Side-chain substitutions in a minibinder against a ChrR-like cupin

The starting design was a 64-residue minibinder that laid its β-sheet against surface loops of a ChrR-like cupin domain-containing protein from Alphaproteobacteria. All structures and binding outcomes described here were predicted computationally, and none was measured.

Target sequence: MTTTLINRLAEGNRRQPTAAEAGWSAHPTFPGVEVKALVTGAATGGAFSTLMVRIAPGGAMLPHVHEGQVEQHFVVSGNGQANLAGQVVDYAPGALMVIPQATLHSLTAGQEGMVVMAVFSPAIN

Starting binder sequence: GYYIHIVTDLGDNKYFVDIKREDGSYMLFIVEVDKETKEIIEMTKANPKIAEIVKRLVREYLKR

Folding the sequences together gives this model.
């Protein structure tokens, strides 16, 4: 499947802006963190949503929870660590991790920064 | 208790809301309000007790 086709499938069949077309937005809570909406709840009937998360070198997503969602992380690039309910896990490209509902977690990017695709079920938006 | 840390206007009557917990961690929500009444019509799913707390805090915040 080509990159163009994957972007279309990630936006559903409504030809919404793709990740390559949409810009990064600063995360309101976590300095040095940017987000890009790849799939919104509207495209999936609320079943899930997908963000791309970019964390600058040395940046962090501070400890937080999602009260109503299971979250899945897939590390796209860079390196860093997650703290998942007190356990430190190394994140490197290809790592896949599930964050159970309402589980305290944080992310810290290493020297290369880190890009993580995050899926939320049900959708966050 | 819980209190609002940041509310960010996302446009289209939607807000990003982070709520700080007693342990210093955050809860993160997106909230949609009715354009005319400013009442909350949708928010990121949470258990009913948390959802009511979030709605109360956001309602109080938006009145200020």

On the binder's third strand, Tyr26 formed backbone hydrogen bonds with target Pro63 and Val65, and both it and Leu28 rested against target Phe30. The first two strands covered target His27 to Thr29, while a binder loop reached toward the target's C-terminus. Each design was built on, and compared with, the best so far, termed the incumbent.

Modeling suggested that, upon I30K, the binder lost much of its affinity. Lysine on the third strand still touched target Asn125, as isoleucine had, but binder Ile6 parted from target Pro28. The site may have preferred a more hydrophobic, uncharged side chain.

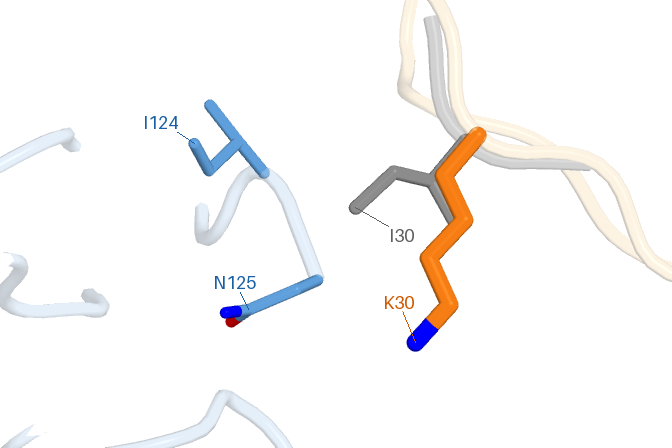
I30K beside target Ile124 and Asn125, with the old side chain gray, the new one orange and target residues blue. Only one of the repeated predictions is pictured each time, with dashes for its possible hydrogen bonds; some don't hold up in repeat predictions, and the text doesn't count them.

The predicted effect of T44Y was unfavorable for binding. The loop threonine had packed against target Ile124 and hydrogen-bonded to its backbone, whereas tyrosine only grazed target Gln69. New contacts along the binder's third strand apparently did not make up for the small hydroxyl-bearing residue and other losses, including the bond from binder Lys45 to target Gln69.

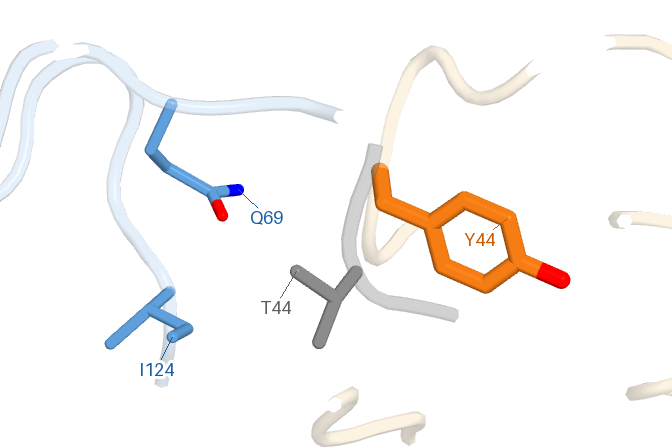
T44Y with target Gln69 and Ile124.

Adding N47P was expected to tighten binding, and this design became the incumbent. Asparagine had scarcely reached target Glu67, while proline settled against it. Because proline restricts the backbone, it may also have steadied this binder loop.

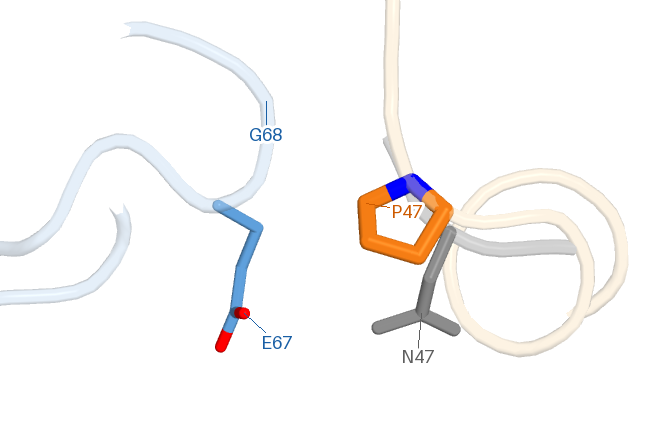
N47P near target Glu67 and Gly68.

Per the model, binding after F16L fell far below that of the incumbent. On the second strand, phenylalanine had spanned target His27 and Pro28, but leucine reached only Pro28. A broad aromatic face probably suited these two rings better than a branched chain.

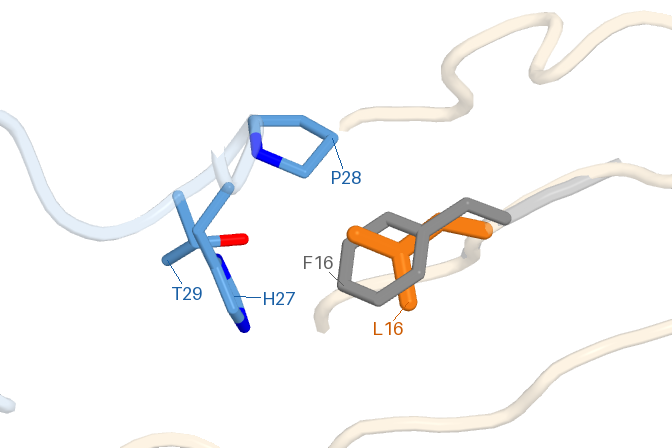
F16L against target His27, Pro28 and Thr29.

Versus the incumbent, D18R was predicted to be a far weaker binder. Aspartate on the second strand had hydrogen-bonded to and packed against target Thr29, and the variant could not be placed reliably. Arginine's length and opposite charge plausibly disrupted this close polar fit.

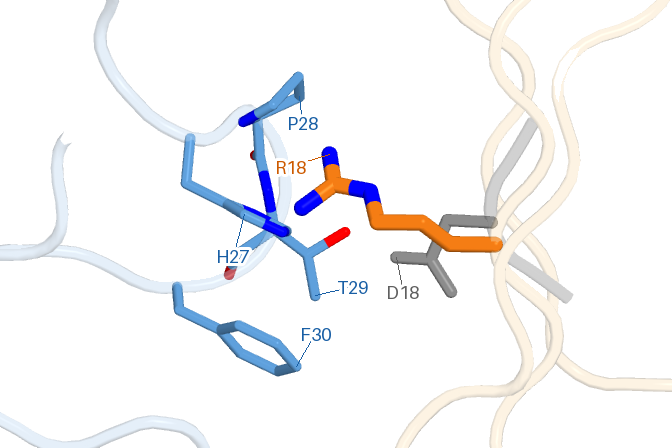
D18R overlaid on the earlier design's pose, with target His27 to Phe30.

With S25Y, computed binding deteriorated sharply. Tyrosine kept serine's contact with target Pro63 and added target Leu104, but neighboring binder Tyr26 lost its backbone bond to Pro63. The extra bulk seemed to disturb the third strand's pairing with the target, which a new salt bridge from binder Arg21 to target Glu67 did not offset.

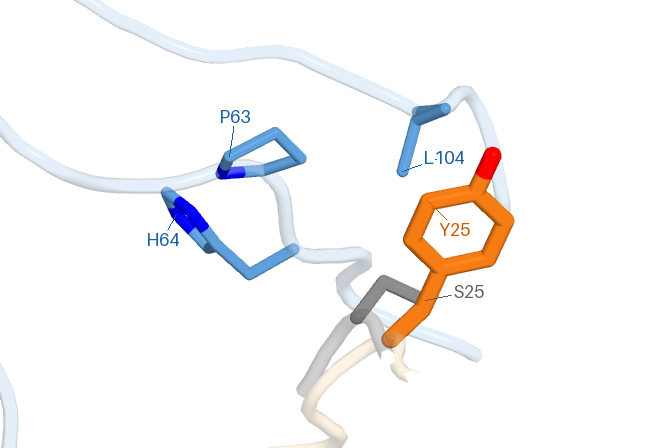
S25Y with target Pro63, His64 and Leu104.

Modeling indicated that the binder retained about the same affinity upon L28M, so the incumbent stood. Methionine lay against target Phe30 and His64 as leucine had, suggesting that either hydrophobic chain could serve. Binder Arg21 gained a salt bridge to target Glu67, while binder Thr8 and Met27 lost contact with target Pro28 and Glu67, respectively.

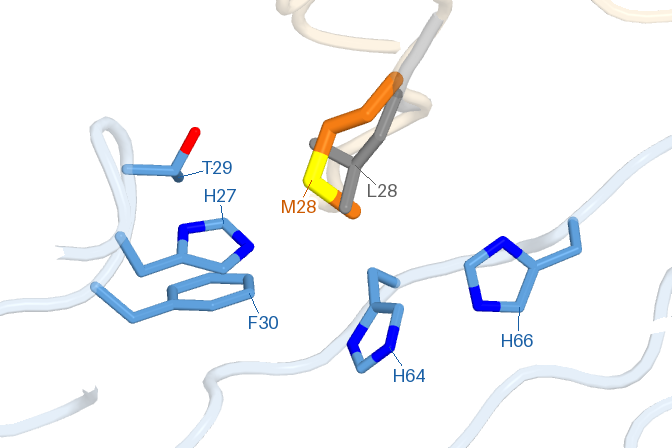
L28M among target His27, Thr29, Phe30, His64 and His66.

The computed effect of I6K+L28S was strongly unfavorable. Binder Ile6, on the first strand, had touched target Pro28, and Leu28 had met target Phe30 and His64, but the variant yielded no dependable pose. Serine may have left a hydrophobic site unfilled, although this design alone could not separate the two substitutions.

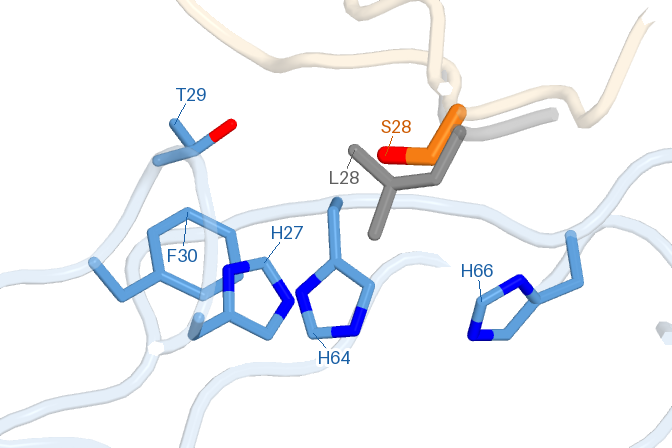
L28S among target His27, Thr29, Phe30, His64 and His66.

Introducing S25M was expected to make binding much weaker. Serine had sat against target Pro63, whereas with methionine the binder's placement was uncertain. Taken with the tyrosine result, this suggested little room for a large side chain here.

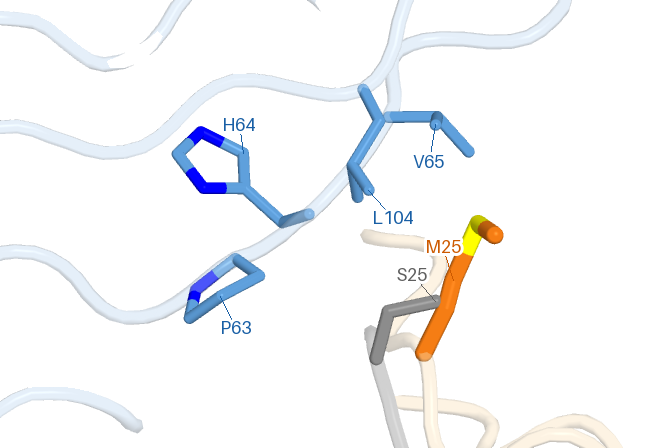
S25M near target Pro63, His64, Val65 and Leu104.

Modeled binding after S25H+Y26M moved steeply downward, and no trustworthy pose emerged. The pair enlarged the serine beside target Pro63 and removed the ring that had contacted target Thr29, Phe30 and Leu62. Either change, or both, could have been responsible.

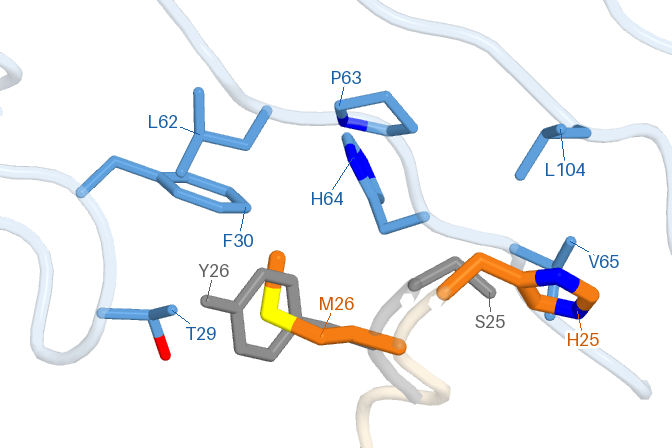
S25H+Y26M with target residues including Thr29, Phe30, Leu62 and Pro63.

Against the incumbent, D18N was predicted to be the weaker binder. Asparagine preserved the hydrogen bond to target Thr29, but neither it nor binder Tyr26 packed against that residue any longer. The carboxylate thus appeared to support a fit that a similarly sized amide could not.

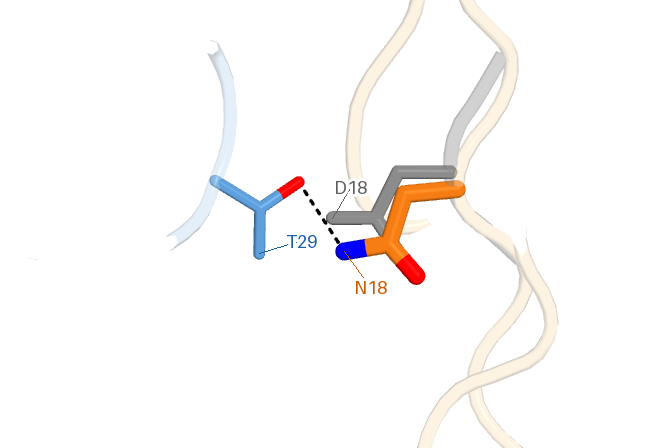
D18N beside target Thr29.

With I6K alone, predicted binding improved, and the substitution joined N47P in the incumbent. Isoleucine's packing against target Pro28 gave way to a hydrogen bond with its backbone, whose carbonyl is a natural partner for lysine's amino group. Binder Leu28 also gained contact with target Thr29. This pointed to L28S as the likely liability in I6K+L28S.

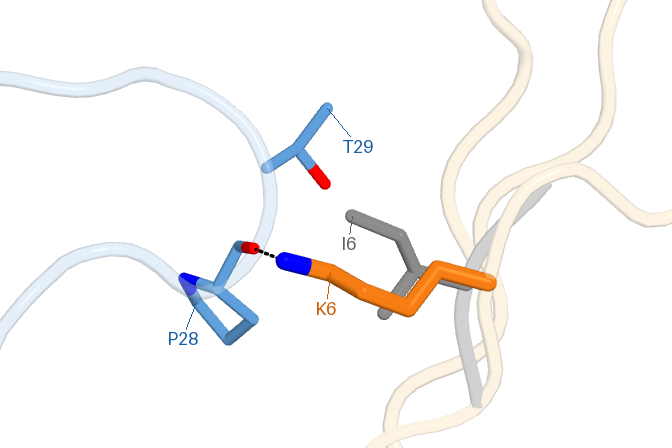
I6K beside target Pro28 and Thr29.

The model suggested that affinity was essentially unchanged upon I30Y, and the incumbent was kept. Tyrosine added target Ile124 to the existing Asn125 contact, but the wider footprint brought no evident benefit.

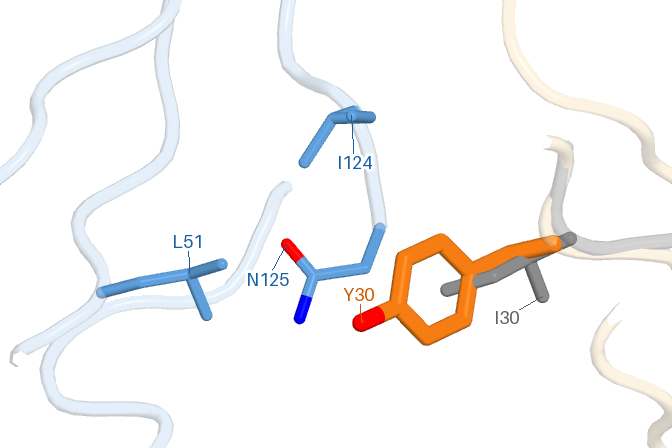
I30Y with target Leu51, Ile124 and Asn125.

The predicted effect of E42S was neutral, and it was not carried forward. Consistent with this, neither glutamate nor serine at this fourth-strand position made lasting contact with the target.

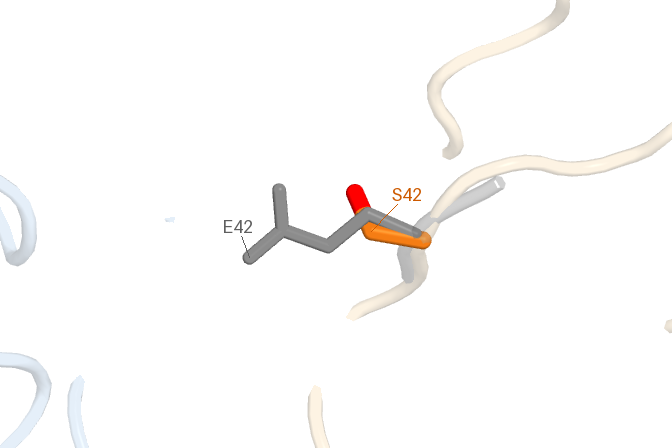
E42S, with no target residue near enough to be drawn.

Adding Y2K+I30Y was expected to strengthen binding, and both substitutions entered the incumbent. Binder Tyr30 again met target Ile124 and Asn125, position 2 lay in a loop without steady target contact before or after, and binder Met27 left target Glu67. Since I30Y alone had been neutral, the gain presumably required Y2K, by itself or in combination, but the contacts did not explain it.

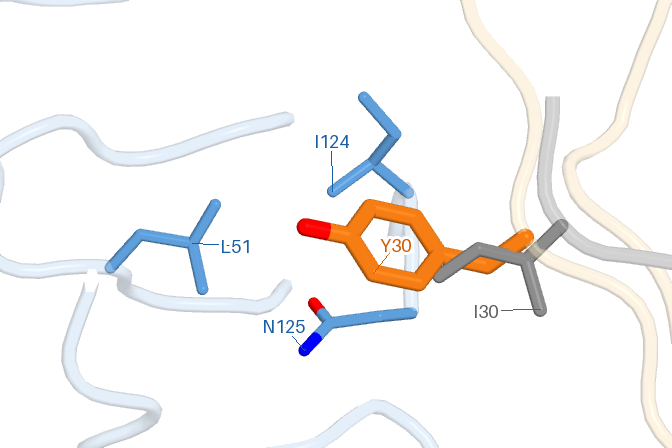
I30Y in the Y2K+I30Y design, with target Leu51, Ile124 and Asn125.

According to the model, binding after Y26V dropped far below the incumbent's. Tyrosine had bridged target Thr29, Phe30 and Leu62, and the valine design could not be positioned with confidence. A short, branched side chain probably could not span the two target loops.

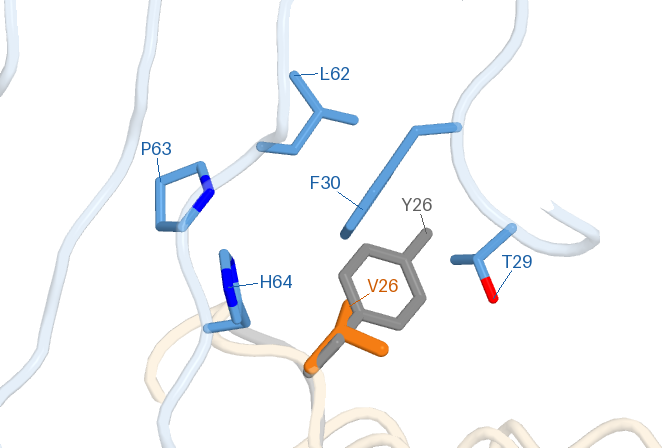
Y26V overlaid on the earlier design's pose, with target Thr29, Phe30, Leu62, Pro63 and His64.

The best design overall carried Y2K+I6K+I30Y+N47P. It was predicted to bind far better than the starting design, through a confidently modeled interface.

Final binder sequence: GKYIHKVTDLGDNKYFVDIKREDGSYMLFYVEVDKETKEIIEMTKAPPKIAEIVKRLVREYLKR

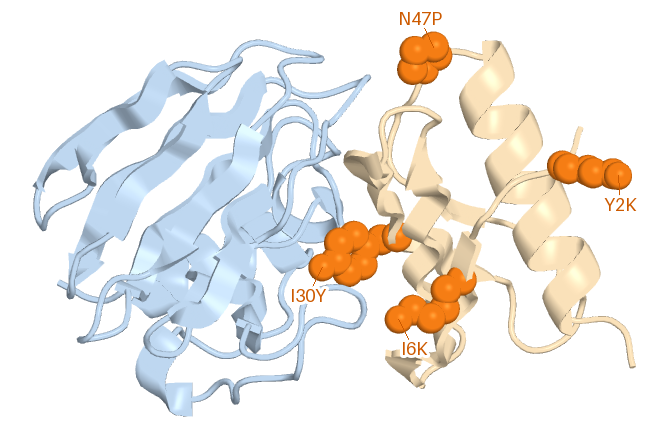
The final complex, with the target pale blue, the binder pale orange and side chains differing from the start as orange spheres.

The predictions favored a binder whose third strand paired with the backbone of target Pro63 and Val65. On that strand they preferred a small serine at 25, tyrosine at 26, leucine or methionine at 28 against target Phe30 and His64, and isoleucine or tyrosine at 30. Target His27 to Thr29 was best served by binder Phe16 for aromatic packing and by Asp18 and Lys6 for hydrogen bonds. In the binder's loops, Thr44 suited target Ile124 and Pro47 suited target Glu67, while Lys2 was tested only alongside Tyr30. The predictions disfavored bulk at binder positions 25 and 44, loss of the ring at 16 or 26, arginine or asparagine at 18, lysine at 30 and, probably, a small polar residue at 28.